Side-chain replacements in a nanobody against a NodB homology domain protein

The target was a NodB homology domain-containing protein from Bacteria candidate phyla.

Target sequence: MQFLTSWDDGYVLDLKVADLLDRYNTKGTFYICPHAQHSAEMMTEKQIQDLSHRHTIGAHSLSHPHLTLISKERATEEIRGSKQWVEEVTGKPCTMFCYPYGAVNPQIRDLVKESGFTGARTTKDLEFSAPDPFLQPITLQIFPFPYRRRLQLSWKVLDPLGPLRARYLRLQRLKTPHSAMGSWMALAKYLYGYSKETNQPFFHLYGHSREIEMYGMWGELEEFLSYVHKNS

Starting nanobody, numbered sequentially rather than by an antibody scheme: QVQLVESGGGLVQPGGSLRLSCVDSRSLIADAWSNWYRQAPGKERELVAALSDDDDPAYADSVKGRFTISRDNAKNTVYLQMRDLKPEDTAVYYCNLFTYSDVDDTPWGQGTQVTVSS

Modelled complex:
């Protein structure tokens, strides 16, 4: 059973994630989107190059569009351009892609494959294996669970149990006890134990460093990495 | 084999509203991306709205702010609420599901016609 981690968008806070991963002898894949948000908080090319010596750098399109809602010509530019951009910055082959917003269909999947990637990650969660290397799921996102945090200013604030409601049937299929549905940490530990006890191919932790900062979840990330390190 | 069935189309004046429905008696809509496409005469089918399996909506620029996608898992039904309709919205509207499996090229149904005329 492999413990996998991946981190999206390329913000400078990804370096804080990388430092935590290094502390617990854990590898990550960092998916970079160079033009989605232009702020002082993005990693510089030098920082990305240095990160590539310790962790894997993947592509996450150039501008983070919903690839299924744009023309094939534009999607090709976004996908292939991001591969080229990462390869130019790191000096290394870029083999992994991540679909912005998890937005994918068979045409976009095939386009990613035809662009020379060897695999691609979605946002489908509560999964432990990847029969299709171009539709690789994750196991658990680090995010507020089972309740939304009040700092989100969107229609989702009006549905505070949305995270649990969206996942409840799949969690029942995983025989998840209700006690493990009471916090992100309880769920993370249950799913990690499930993956080991059932000999699953992987457990894949995924997240966004800016969201970890926004929701105050650095403590949960470190505690879980420490837990995995002690129980591996 | 039971297919997705679209309904709710009709003839409306510009600025009008319609709500389209899509019923699937075979599959769990809660575990899939739910999609609305449209096809105008002589044009290719285009995606206009999508709802992720985590209830995150996305819209084509041409309909953003006017169309709302939603679902009711108890009724196994996906909706497209269309407001402020324009003549360029005239098309046959189709729904489908993407389940993260390459086997779900669901045959397109007949769709539901939306006609917006002044």
């Amino acid at each position: 059973m492999q413990f996998l981690t991946s981190w999206d968008d390329g913000y400078v806070l990804d370096l804080k994630v990388a430092d935590l991963l290094d502390r617990y002898n854990t590898k990550g894949t960092f998916y970079i989107c160079p033009h989605a948000q232009h702020s002082a908080e993005m990693m510089t090319e030098k920082q990305i190059q240095d990160l590539s010596h310790r962790h894997t750098i993947g592509a996450h399109s150039l501008s983070h569009p919903h690839l299924t809602l744009i023309s094939k010509e534009r999607a090709t530019e976004e996908i292939r351009g991001s591969k080229q951009w990462v390869e130019e910055v790191t000096g290394k082959p870029c083999t992994m892609f991540c679909y912005p917003y998890g937005a994918v269909n068979p045409q976009i999947r095939d386009l990613v494959k035809e662009s020379g990637f060897t695999g691609a990650r979605t946002t489908k969660d509560l999964e432990f294996s990847a029969p299709d290397p171009f539709l690789q799921p994750i196991t658990l996102q680090i995010f507020p669970f089972p309740y939304r945090r009040r700092l989100q200013l969107s229609w989702k604030v009006l549905d505070p149990l949305g995270p649990l409601r969206a996942r409840y049937l799949r969690l029942q299929r995983l025989k998840t006890p209700h006690s493990a549905m009471g916090s992100w940490m309880a769920l993370a530990k249950y799913l990690y134990g499930y993956s080991k006890e059932t000999n699953q191919p992987f457990f894949h932790l995924y997240g966004h460093s800016r969201e970890i900062e926004m929701y105050g979840m650095w403590g949960e990330l470190e505690e879980f990495l420490s837990y995995v390190h002690k129980n591996s | 084999q039971v297919q997705l069935v679209e309904s709710g189309g009709g003839l409306v004046q510009p600025g009008g509203s319609l709500r389209l429905s899509c019923v699937d008696s075979r599959s769990l809509i809660a575990d899939a991306w739910s999609n609305w496409y449209r096809q105008a005469p002589g044009k290719e089918r285009e995606l206009v709205a999508a709802l992720s399996d985590d209830d995150d909506p996305a819209y084509a620029d041409s309909v953003k702010g006017r169309f709302t996608i939603s679902r009711d898992n108890a009724k196994n039904t996906v909706y497209l609420q269309m407001r402020d309709l324009k003549p360029e919205d005239t098309a046959v509207y189709y729904c489908n599901l993407f389940t993260y499996s390459d086997v779900d090229d669901t045959p397109w149904g007949q769709g539901t016609q939306v006609t917006v005329s002044s």

All structures and binding effects described here were predicted by computation, and none was measured in a laboratory.

In round 1, the predicted effect of Y100K was strongly negative. Tyr100, in the binder's CDR3 loop, had rested against the target's Thr122 and Lys124, and with lysine there the nanobody could not be placed reliably. Losing the ring and bringing a positive charge close to Lys124 may both have hurt. The starting design was retained.

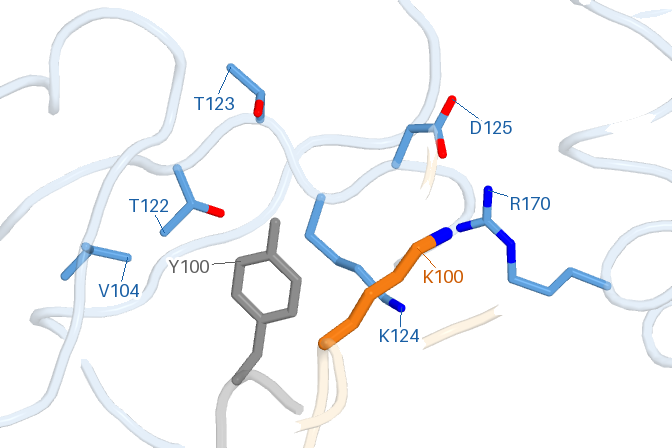
Y100K laid onto the earlier pose, with the old side chain in gray, the new one in orange and target residues, including Thr122 and Lys124, in blue. These views use one predicted model apiece and draw its polar contacts as dashes; the text counts only contacts that most of the models share.

Round 2 tried Y100L, which was also predicted to bind far worse and was discarded. Again no dependable binding arrangement emerged. Leucine is uncharged, so repulsion could not explain both results. More likely, the surface at target Thr122 and Lys124 suited tyrosine's flat ring, its hydroxyl or both.

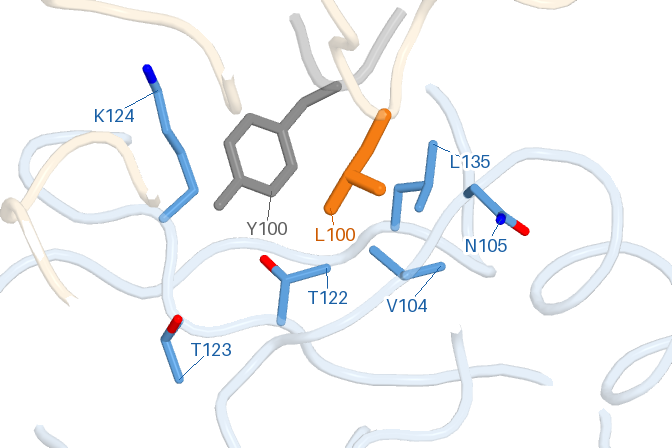
Y100L laid onto the earlier pose, near target Val104, Thr122, Lys124 and Leu135.

P57Y, in round 3, was predicted to impair binding severely and was dropped. The binder's Pro57, in CDR2, had no persistent contact with the target, so lost contacts did not explain why the modelled complex became uncertain. Proline may have held the loop in shape, or tyrosine may have been too bulky.

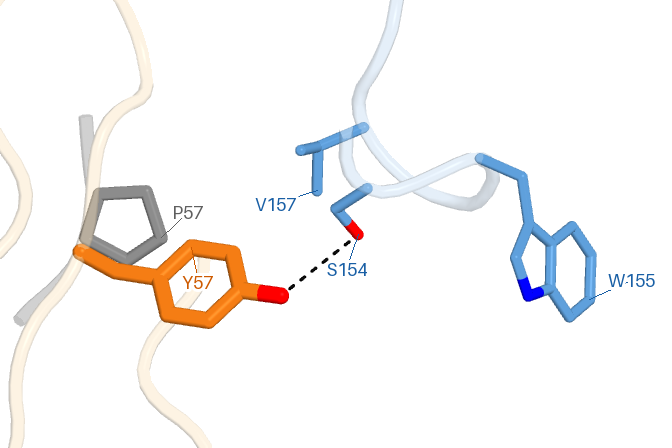
P57Y with target Ser154, Trp155 and Val157.

With D31E in round 4, the nanobody was expected to be a stronger binder. In CDR1, Asp31 had formed a backbone hydrogen bond with target Lys124 and a salt bridge with target Arg173. Glutamate kept both and also lay against target Arg170, probably because its extra methylene added reach without changing the charge. Elsewhere, binder Asp53 lost its salt bridge to Lys124, while an unfavorable approach between binder Asp102 and target Asp132 disappeared. This became the best design so far.

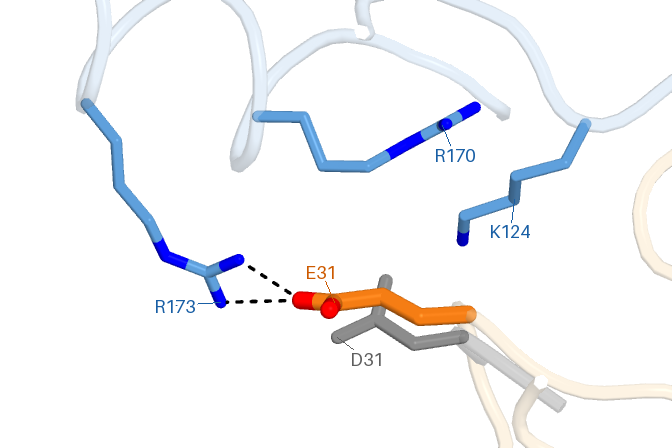
D31E with target Lys124, Arg170 and Arg173.

Round 5 added F98Y, and the predicted effect was strongly negative. Phe98 in CDR3 had touched the target's Val104 and Leu135, whereas the tyrosine variant had no trustworthy placement. A hydroxyl is costly to bury among nonpolar side chains, which may have been the difficulty. Phenylalanine stayed.

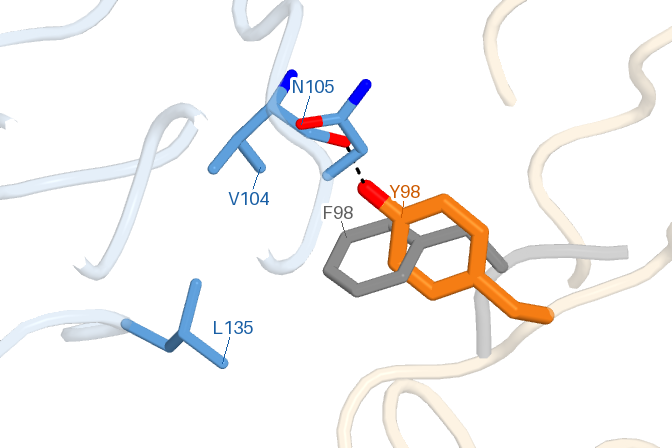
F98Y with target Val104, Asn105 and Leu135.

In round 6, D55S was predicted to bind worse than the best design so far and was set aside. Asp55 in CDR2 had paired with target Arg165, but the neutral serine found no lasting partner. A new contact between binder Val103 and target Leu135 apparently did not make up for the salt bridge.

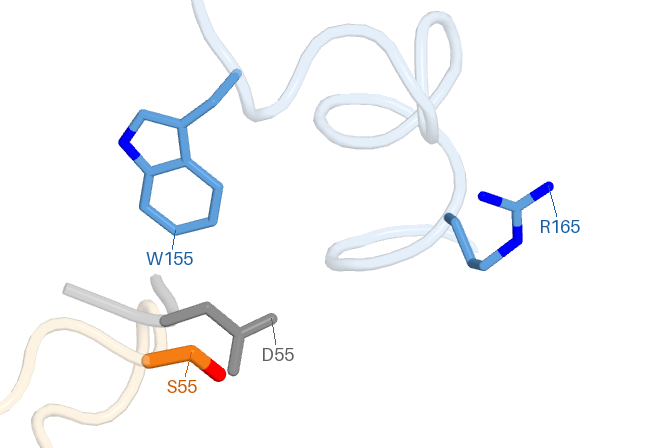
D55S with target Trp155 and Arg165.

D54G, in round 7, was predicted to impair binding and was not kept. The binder's Asp54 had formed a salt bridge with target Arg167, and glycine offered no consistent contact in its place. Besides removing the charge, it may have made CDR2 more flexible.

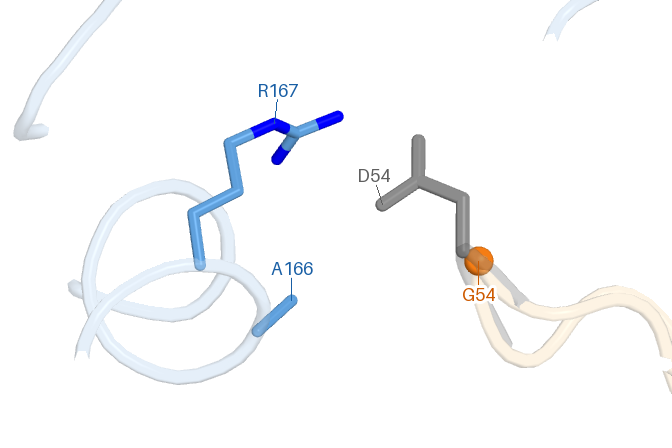
D54G with target Ala166 and Arg167.

Round 8 tested E31I, which was expected to give a weaker binder. Isoleucine still leaned on target Arg170 but lost the hydrogen bond to Lys124 and the salt bridge to Arg173. Packing alone therefore seemed insufficient at this basic patch of the target, and the binder kept Glu31.

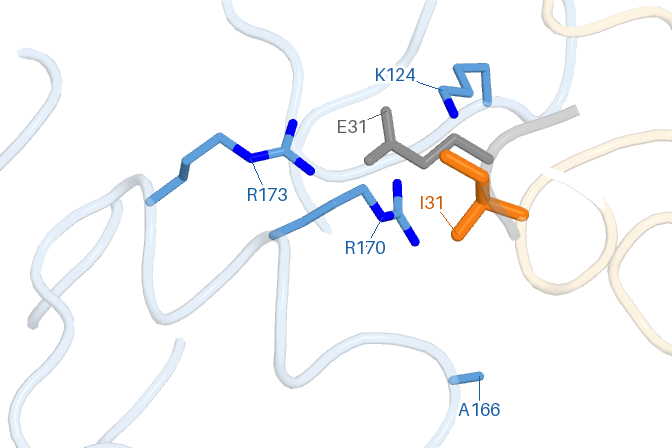
E31I with target Lys124, Ala166, Arg170 and Arg173.

In round 9, V103I was predicted to improve binding. Val103 in CDR3 had reached only target Pro106, while isoleucine, one carbon larger, extended across Val104, Asn105 and Pro106. The binder's Tyr100 also gained contact with target Val104 and a hydrogen bond to the backbone of target Gly102. Meanwhile binder Phe98 lost its packing against Val104 and Leu135, and binder Asp54 exchanged its salt bridge to target Arg167 for a backbone hydrogen bond with target Lys156. The larger side chain seemed to seat CDR3 better overall, and it was carried forward with D31E.

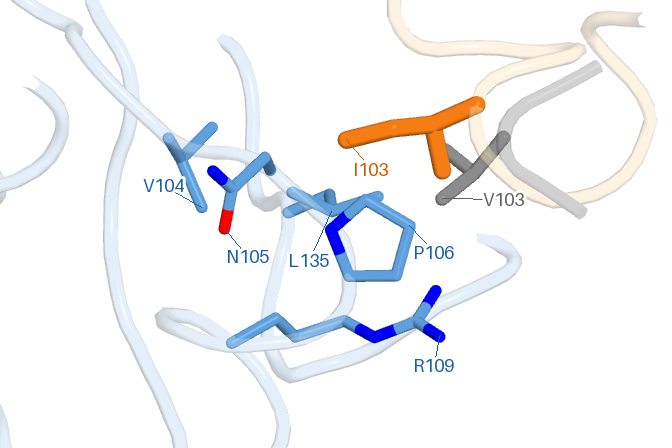
V103I with target Val104, Asn105, Pro106, Arg109 and Leu135.

The predicted effect of D53E, in round 10, was positive. Asp53 in CDR2 had only grazed target Lys124, whereas glutamate formed a salt bridge with it. Binder Asp54 also recovered its bridge to target Arg167. As at binder position 31, a longer acid seemed to meet a basic surface more comfortably. The replacement joined the best design so far.

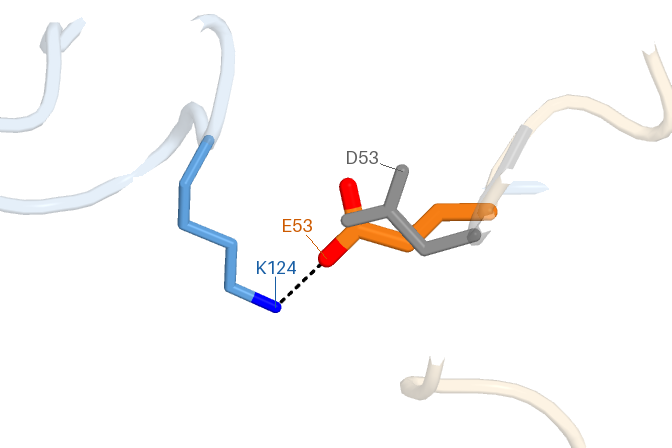
D53E with target Lys124.

Round 11 introduced Y100T, and the variant was expected to be a much weaker binder. By then the binder's Tyr100 lay against target Val104, Thr122 and Lys124 and hydrogen bonded to the Gly102 backbone. With threonine, no convincing complex was modelled. Its hydroxyl sits on a short side chain that probably could not span the same surface, so tyrosine remained.

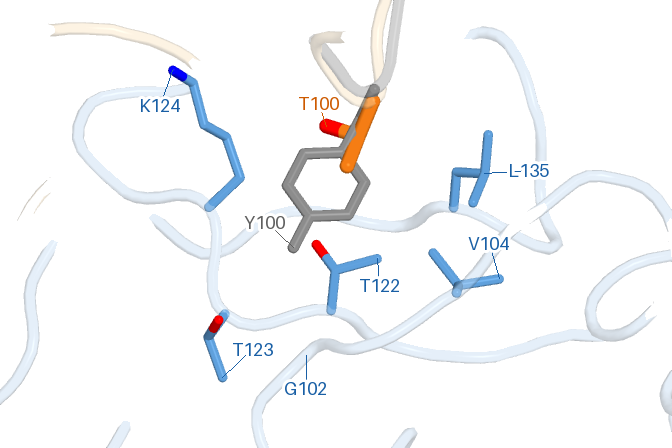
Y100T laid onto the earlier pose, near target Gly102, Val104, Thr122 and Lys124.

F98Y returned in round 12 and was predicted to bind worse, a smaller setback than in round 5. The binder's Phe98 now only brushed target Val104. Tyrosine made a hydrogen bond to that residue's backbone, but binder Ile103 lost a contact it had acquired with target Leu135. The new bond may not have repaid the cost of burying the hydroxyl and disturbing nearby packing. The replacement was again left out.

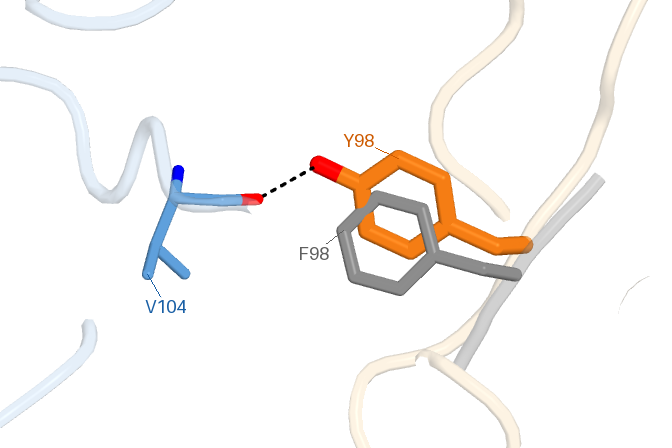
F98Y with target Val104.

In round 13, Y100D was predicted to impair binding greatly and was rejected. Where tyrosine had provided packing and a hydrogen bond to target Gly102, aspartate left the nanobody's position unresolved. An acid near target Lys124 might look attractive, but charge apparently could not substitute for the large aromatic side chain.

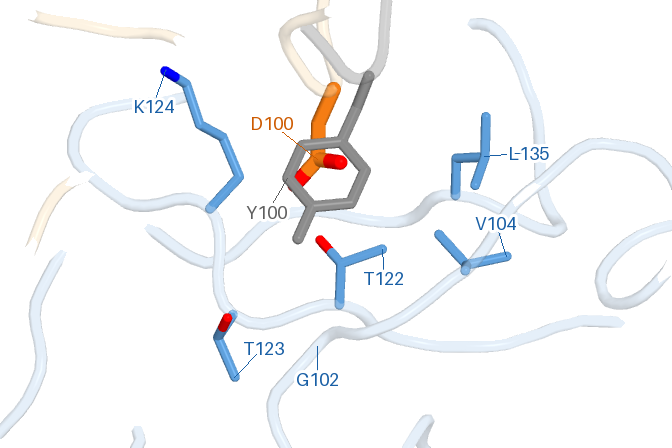
Y100D laid onto the earlier pose, near target Gly102, Val104, Thr122 and Lys124.

A58T, in round 14, had a strongly negative predicted effect. Ala58 in CDR2 had sat against target His66, and the threonine variant yielded no reliable complex. There may have been room for a methyl group but not for a branched side chain. Alanine was retained.

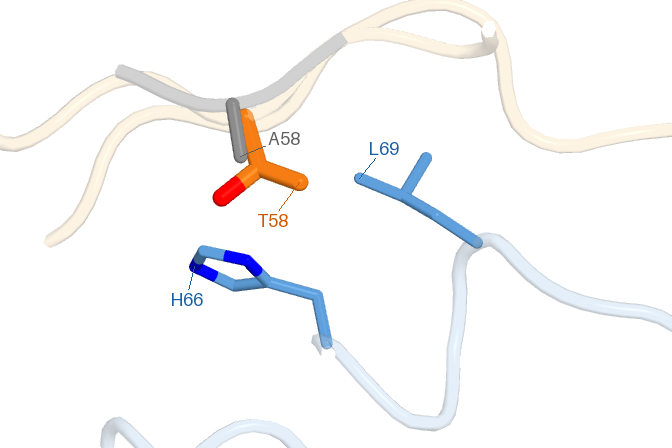
A58T with target His66 and Leu69.

Round 15 tried D105N, which was predicted to bind better and was kept. Neither aspartate nor asparagine at this CDR3 position made a stable contact with the target, so the contacts did not explain the gain.

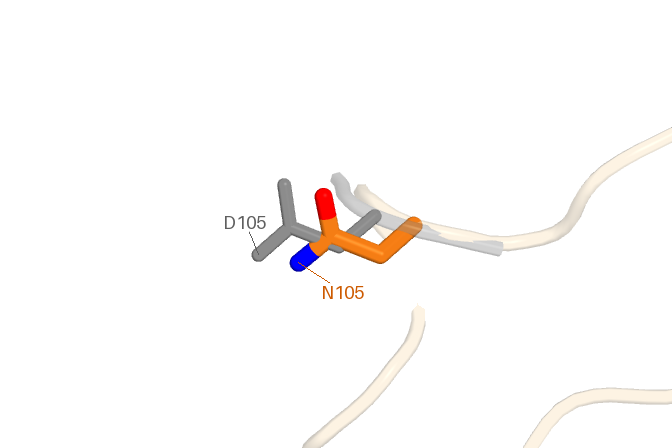
D105N, with no target residue close enough to be drawn.

The best design overall carried D31E/D53E/V103I/D105N. It was predicted to bind far better than the starting nanobody, and its interface was modelled with confidence.

Final sequence: QVQLVESGGGLVQPGGSLRLSCVDSRSLIAEAWSNWYRQAPGKERELVAALSEDDDPAYADSVKGRFTISRDNAKNTVYLQMRDLKPEDTAVYYCNLFTYSDIDNTPWGQGTQVTVSS

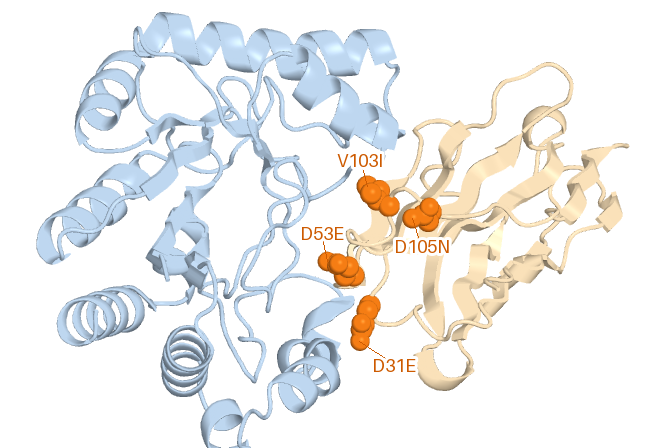
The whole final complex, with the target in pale blue, the binder in pale orange and the side chains that differ from the start as orange spheres.

Taken together, the predictions favored acidic binder residues facing the target's lysines and arginines. In the final model, binder Glu31, Glu53, Asp56 and Asp104 paired with target Arg173, Lys124, Lys156 and Arg109, respectively. Glutamate was preferred to aspartate at binder positions 31 and 53. Aspartate beat the neutral residues tried at 54 and 55, although these ended with a backbone hydrogen bond to target Lys156 and packing on target Trp155 instead of salt bridges. At binder position 105, which had no target partner, neutral asparagine was favored.

The predictions also favored close packing, with binder Tyr100 against target Gly102, Val104, Thr122 and Lys124, binder Ile103 across target Val104 to Pro106 and Leu135, and the small binder Ala58 at target His66. The binder's Trp33 covered target Gly102 and Ala103, and its Leu47 met target Thr68 and Leu69, though neither was varied. The binder changes to avoid, on these predictions, were non-aromatic replacements for Tyr100, tyrosine in place of Pro57 or Phe98, threonine at 58, and loss of the acids at 31, 54 and 55.